Client: What surface does this minibinder cover on its target, a DUF86 domain-containing protein from the PVC group?

The target sequence: MKYNGVIQRKFTLLDKHLLELQKHLKDINFSTFKNDWALRCMAERSLQVMVEIVIDIAERIIAIEDAGPTATSAEALEKLEKLGVIKSALSYGNMIKFRNFIVHQYEEIDPEIVFNIAKNQLDKFRMFRDEIDKIE

The starting binder, 79 residues long: HVERTLRRLRAREGADDIELLIQFAAQNFSRLGADEAALQAAVAEAFKDIFGGVSEEERQALLAEVRRRYEEKKREEAQ

Consultant: It covers a helical patch and an adjoining loop. The target offers hydrophobic side chains there, F98, F101, I113 and I117, among charged ones such as K97, D110, E112 and K124. The binder's second helix supplies most of the contacts, with help from its third and fourth. All structures and binding outcomes here come from computation rather than measurement.

Client: Take the starting binder as the incumbent, the best design so far. Is the E19Q variant a weaker or stronger partner for the target?

Consultant: Apparently neither, by prediction. Both side chains only graze target N116 from helix 2. Elsewhere, binder R69 gains a salt bridge to target E112, while binder Q23 stops resting against target N116. The incumbent stays.

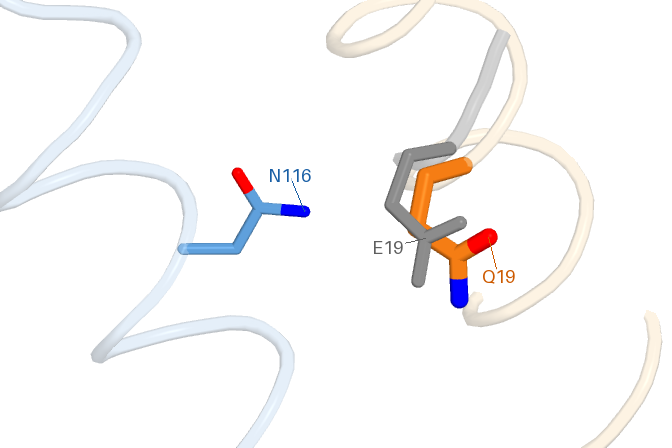
E19Q beside target N116, with the old side chain gray, the new one orange and the target residue blue. Only one of the repeated predictions is pictured each time, with dashes for its possible hydrogen bonds; the discussion ignores those that don't recur across predictions.

Client: Does D16H render the binder less effective at binding the target?

Consultant: No; it is predicted to be equally effective. Histidine lies against target N120 just as aspartate does, suggesting that this helix 2 contact needs no negative charge. D16 is kept.

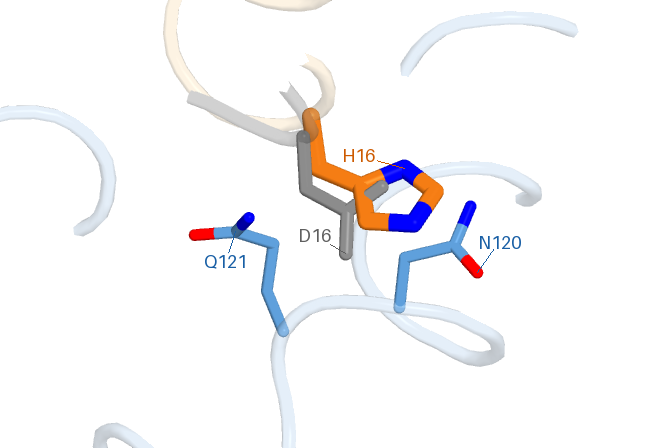
D16H with target N120 and Q121.

Client: Tell me if E45D compromises binding.

Consultant: No, modelled binding is intact. This helix 3 residue hydrogen-bonds to target K97 through its backbone, which the shorter aspartate can still do. Binder D17 also gains a hydrogen bond to target N94, but the incumbent stands.

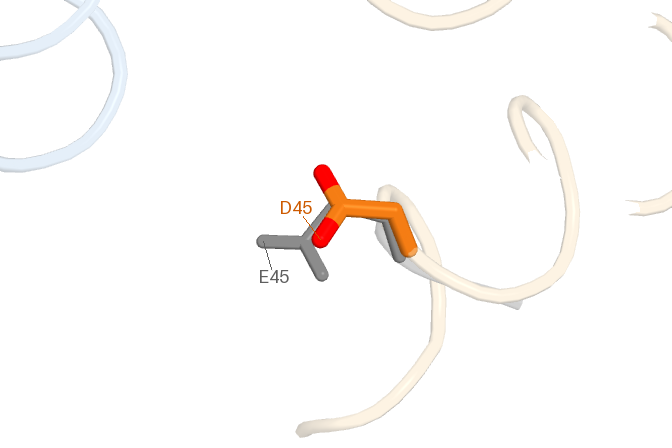
E45D, with no target residue near enough to draw.

Client: I would value your view on Q27I: does it make the binder stick better?

Consultant: No, it makes predicted binding far worse. Q27, on helix 2, fits against target F101, I109, D110 and I113 and hydrogen-bonds to the backbone of loop residues E108 and D110. The isoleucine design cannot be placed reliably on the target, so its contacts are unknown. Isoleucine has no amide to make those bonds, a likely reason for the drop.

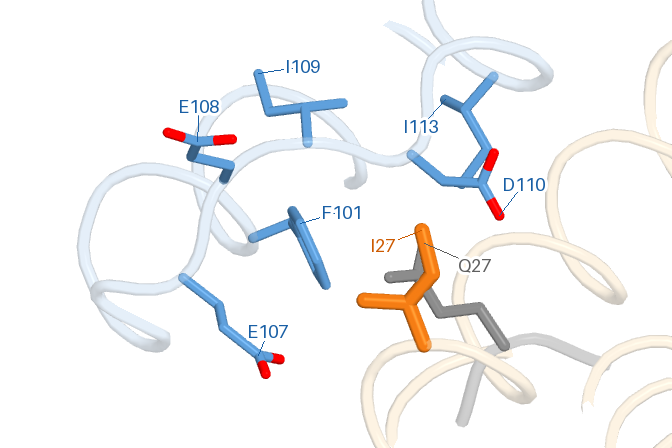
Q27I among target F101, E108, I109, D110 and I113.

Client: Is the K48G variant a weaker or stronger partner?

Consultant: Stronger, it appears from the predictions. Neither lysine nor glycine at this helix 3 position keeps a lasting contact with the target, so the contacts don't explain the gain. This design becomes the incumbent.

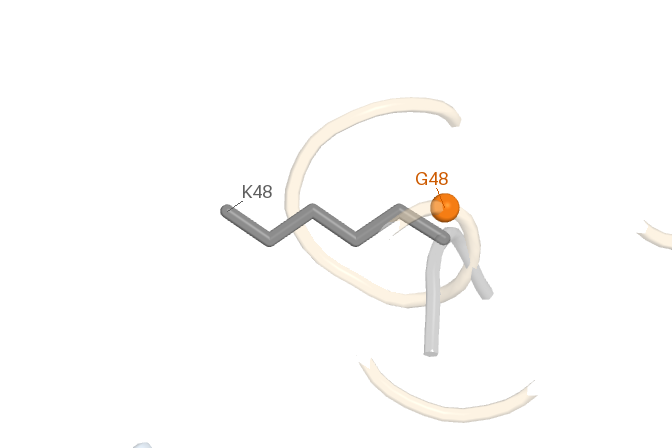
K48G, with no target residue in drawing range.

Client: Does Q23L render that new incumbent less effective?

Consultant: No, more effective, as computed. Glutamine on helix 2 hydrogen-bonds to target E112 and N116 and leans on I113. Leucine gives up the bonds and nestles against all three. Its particular shape probably suits I113 and the carbon portions of the polar neighbours. Q23L is carried forward with K48G.

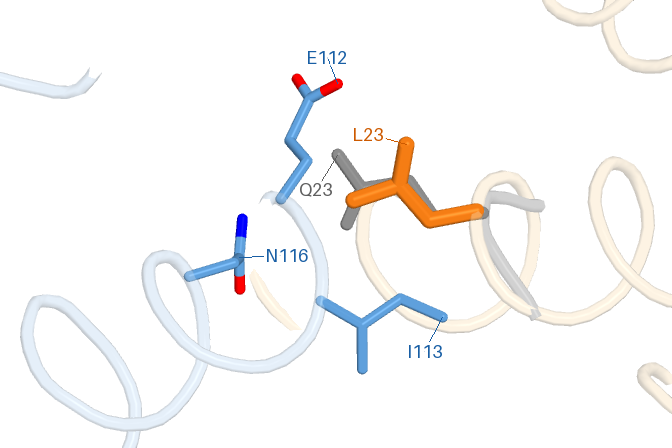
Q23L with target E112, I113 and N116.

Client: Tell me if K73R compromises binding.

Consultant: No, binding is expected to hold. From helix 4, lysine forms salt bridges with target D110 and E112. Arginine keeps the one to D110, while binder R31 picks up a hydrogen bond and packing with target Q105. Either positive side chain seems to suit this acidic spot, and K73 stays.

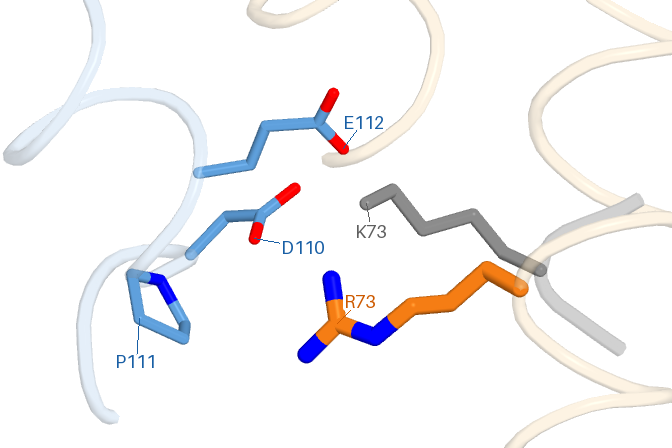
K73R near target D110, P111 and E112.

Client: In your view, does L23I make the binder stick better?

Consultant: No, modelled binding is far worse. Isoleucine still meets target E112 and I113 but loses leucine's contact with N116. Branching next to the backbone may fit this site and the helix poorly, although the small contact change hardly explains so large a fall. L23 remains.

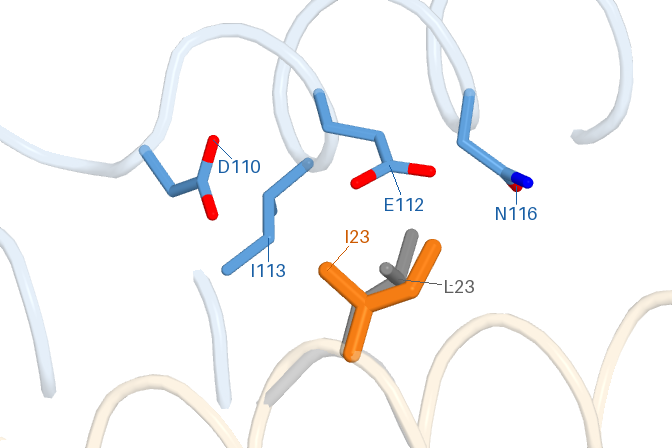
L23I with target D110, E112, I113 and N116.

Client: Is the Q27Y variant a weaker or stronger partner?

Consultant: Weaker, the predictions say. Tyrosine lies against target F101, D110 and I113, but glutamine's contact with I109 and its hydrogen bonds to the loop backbone are gone. Binder L20 and L23 also lose target I113, though binder D16 gains a backbone hydrogen bond to target Q121. As with isoleucine, bulk seems a poor replacement for the amide, and Q27 is kept.

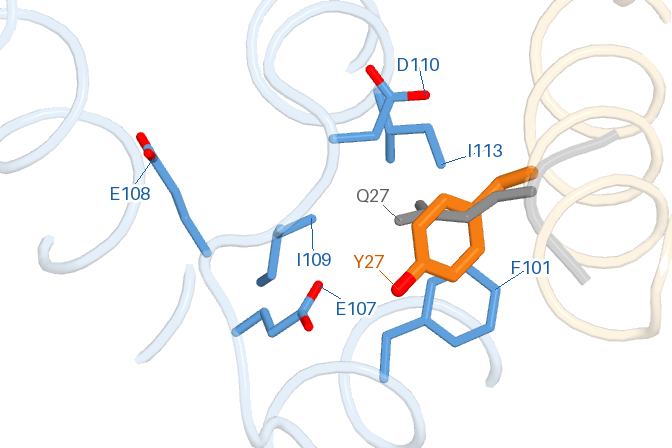
Q27Y among target F101, E108, I109, D110 and I113.

Client: Does L23K render the binder less effective?

Consultant: Yes, far less effective, by prediction. Leucine sits against target E112, I113 and N116, whereas the lysine design has no dependable bound arrangement. A positive charge might look attractive near E112, but it may be costly to shield from water beside I113. The incumbent holds.

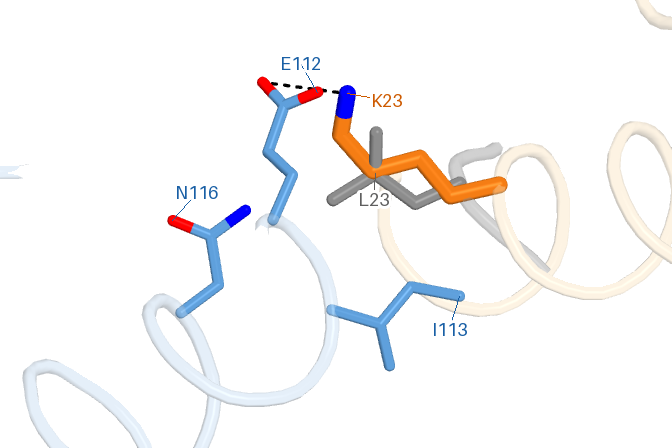
L23K beside target E112, I113 and N116.

Client: Tell me if D17L compromises binding.

Consultant: Yes, computed binding is severely compromised. D17, on helix 2, hydrogen-bonds to target N94 and Q121 and forms a salt bridge with K124. Leucine merely brushes N94 and Q121, so the missing carboxylate is the probable cause. Elsewhere, target I113 trades binder L20 for binder Q27, and binder R31 reaches target F101. D17 stays.

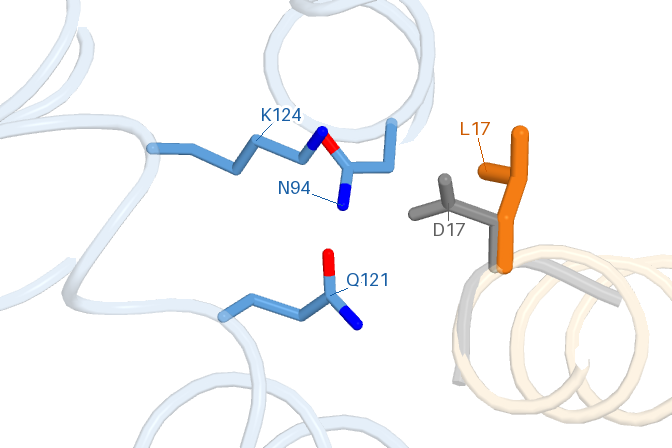
D17L with target N94, Q121 and K124.

Client: I would appreciate your view on R31N: does it improve the grip on the target?

Consultant: No, predicted binding stays roughly where it was. In the incumbent, this helix 2 arginine only skims target E107, and asparagine is similarly tentative with target F101 and Q105. Little seems to depend on either side chain, and R31 remains.

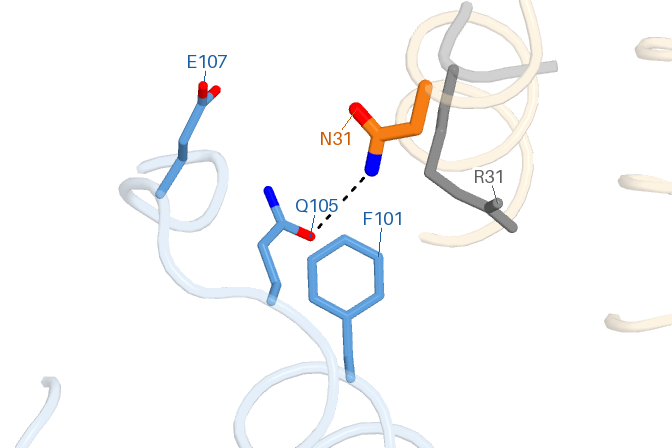
R31N near target F101, Q105 and E107.

Client: Is the L20V variant a weaker or stronger partner?

Consultant: Stronger, as modelled. Leucine on helix 2 touches target N94, I113, N116, I117 and Q121. Valine keeps only N94 and I117, while binder D17 gains a backbone hydrogen bond to target N94. Perhaps the smaller side chain lets the helix settle more comfortably. L20V joins Q23L and K48G in the incumbent.

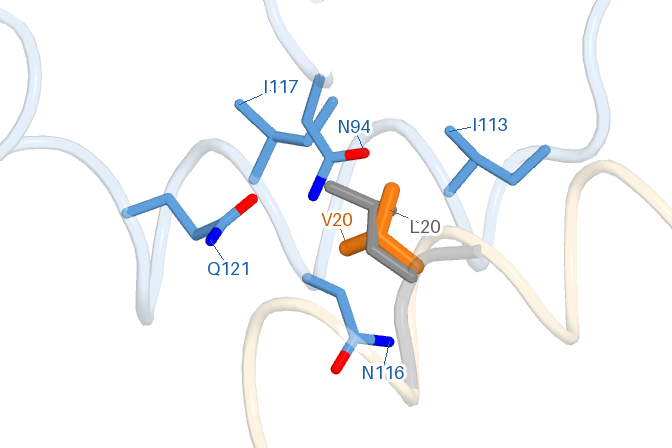
L20V among target N94, I113, N116, I117 and Q121.

Client: Does F24L render the binder less effective?

Consultant: No; the prediction is about equal. F24, on helix 2, presses against target K97, F98, F101 and I113, and leucine retains all but F98. New contacts may compensate: binder L21 meets target N94, binder N28 meets target F101, and binder Q27 hydrogen-bonds to target E107. The incumbent keeps F24.

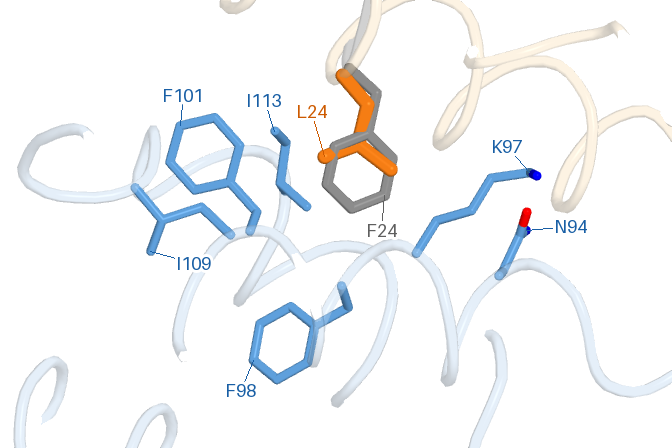
F24L with target K97, F98, F101 and I113.

Client: Tell me if F24M compromises binding.

Consultant: Yes, expected binding is compromised. Methionine reaches the same target residues as phenylalanine. Target N94 trades binder V20 for binder L21, and binder Q27 and N28 gain target Q105 and F101, respectively. These shifts don't clearly explain the loss, but methionine is more flexible than phenylalanine or leucine and may cost more to hold still. F24 stays.

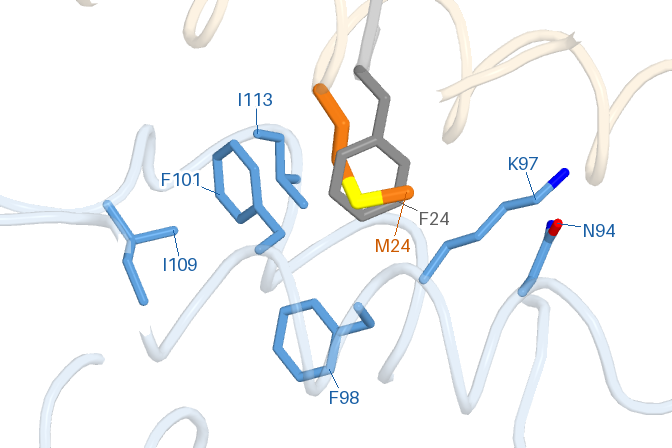
F24M with target K97, F98, F101 and I113.

Client: What is your view of K73W: does it make the binder stick better?

Consultant: No, it makes computed binding far worse. Lysine's salt bridges to target D110 and E112 disappear, and tryptophan finds no stable contact. Since arginine is tolerated, positive charge is probably what matters here. K73 is retained.

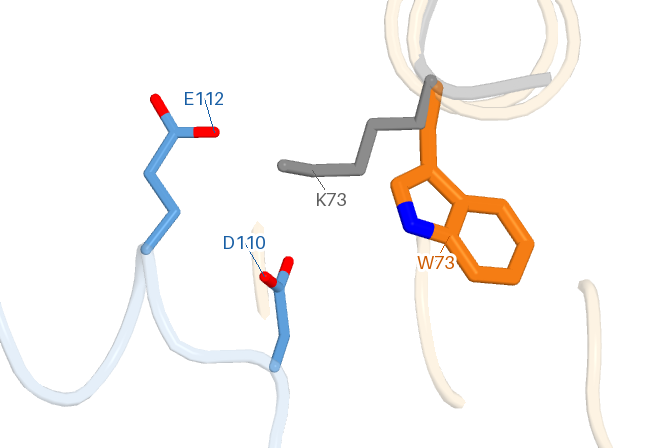
K73W near target D110 and E112.

Client: With V20 now in the binder, is the D17L variant a weaker or stronger partner?

Consultant: Much weaker, according to the predictions. Leucine rests against target N94, and binder V20 gains target N116. But D17's backbone hydrogen bond to target N94, its hydrogen bond to Q121 and its salt bridge with K124 are all lost. This polar site appears to favor aspartate in both backgrounds, so it stays.

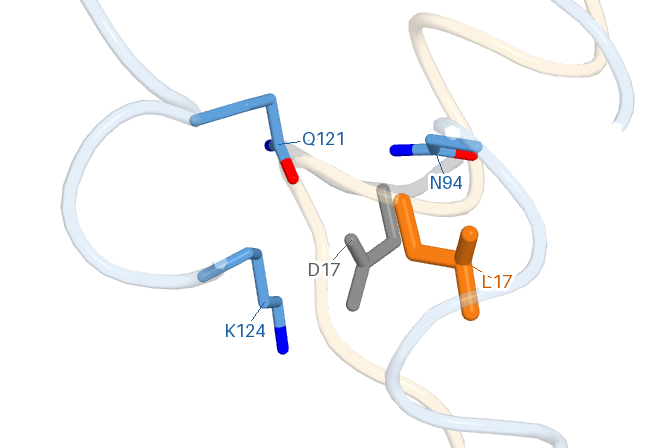
D17L beside target N94, Q121 and K124.

Client: Does F24Y render the binder less effective?

Consultant: Yes, less effective, as modelled. Tyrosine keeps target K97, F101 and I113 but exchanges packing against F98 for a hydrogen bond to its backbone. That bond may not repay the cost of drawing a hydroxyl out of water into a largely hydrophobic site. The incumbent is unchanged.

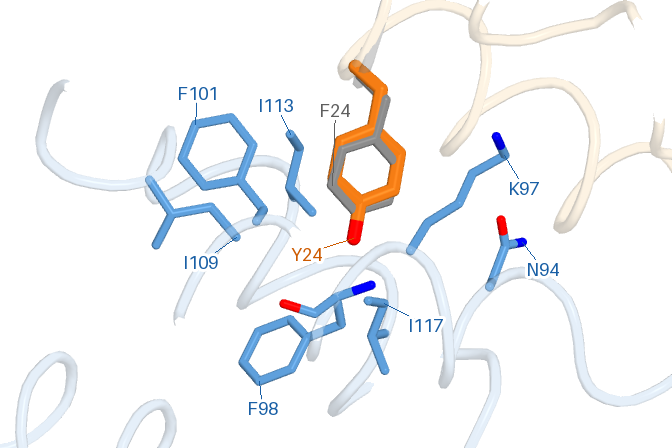
F24Y among target K97, F98, F101, I113 and I117.

Client: Tell me if R69Y compromises binding.

Consultant: Yes, predicted binding suffers. Arginine on helix 4 scarcely reaches target E112, whereas tyrosine hydrogen-bonds to it, and binder L23 regains target N116. Added contacts don't account for a decline, though removing a positive charge near an acidic patch might. R69 is kept.

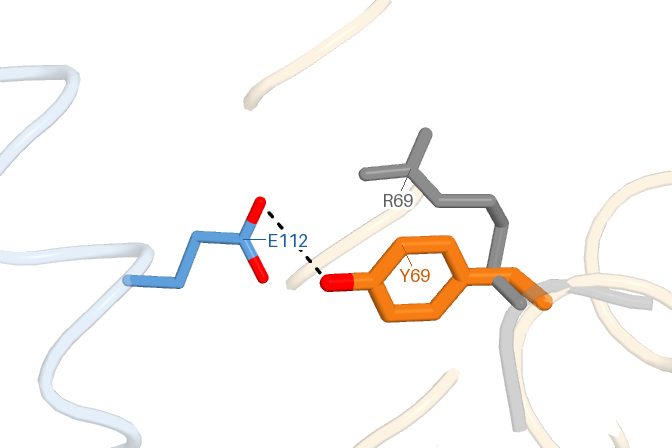
R69Y beside target E112.

Client: Which design is best overall?

Consultant: The one with the substitutions L20V, Q23L and K48G. It is predicted to bind far better than the starting design, and its interface is modelled with confidence.

Its sequence: HVERTLRRLRAREGADDIEVLILFAAQNFSRLGADEAALQAAVAEAFGDIFGGVSEEERQALLAEVRRRYEEKKREEAQ

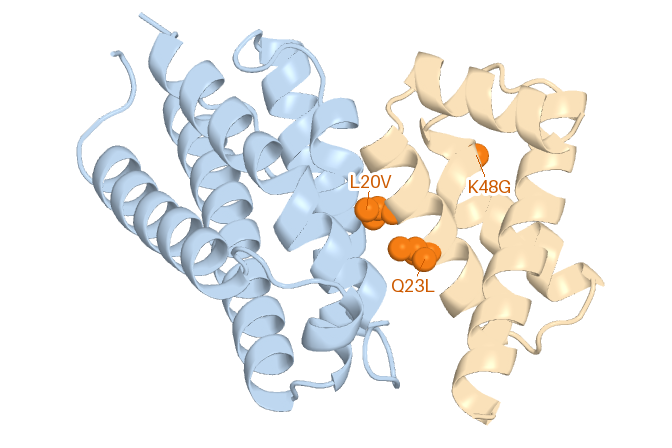
The whole final complex, with the target pale blue, the binder pale orange and the side chains that differ from the start as orange spheres.

Client: So what does this target want from a binder?

Consultant: The predictions favor a helix with a closely fitted hydrophobic face and polar anchors around it. The anchors are an aspartate at binder position 17 for target N94, Q121 and K124, a glutamine at 27 for the target's loop backbone at E108 and D110, and, from helix 4, a lysine or arginine at 73 for the acidic patch around target D110.

On the hydrophobic face, shape appears to count. The predictions prefer valine to leucine at binder position 20, against target N94 and I117. They favor leucine at 23, against target E112 and I113, and phenylalanine or leucine at 24, against target K97, F101 and I113. Glycine is preferred to lysine at 48 for no evident interface reason, while binder positions 16, 19, 31 and 45 tolerate the substitutions considered.

The predictions argue against replacing the anchors with hydrophobic or aromatic side chains, and against isoleucine or lysine at 23, methionine or tyrosine at 24, and tyrosine at 69. They favor keeping charges paired and side chains well fitted over simply adding contacts.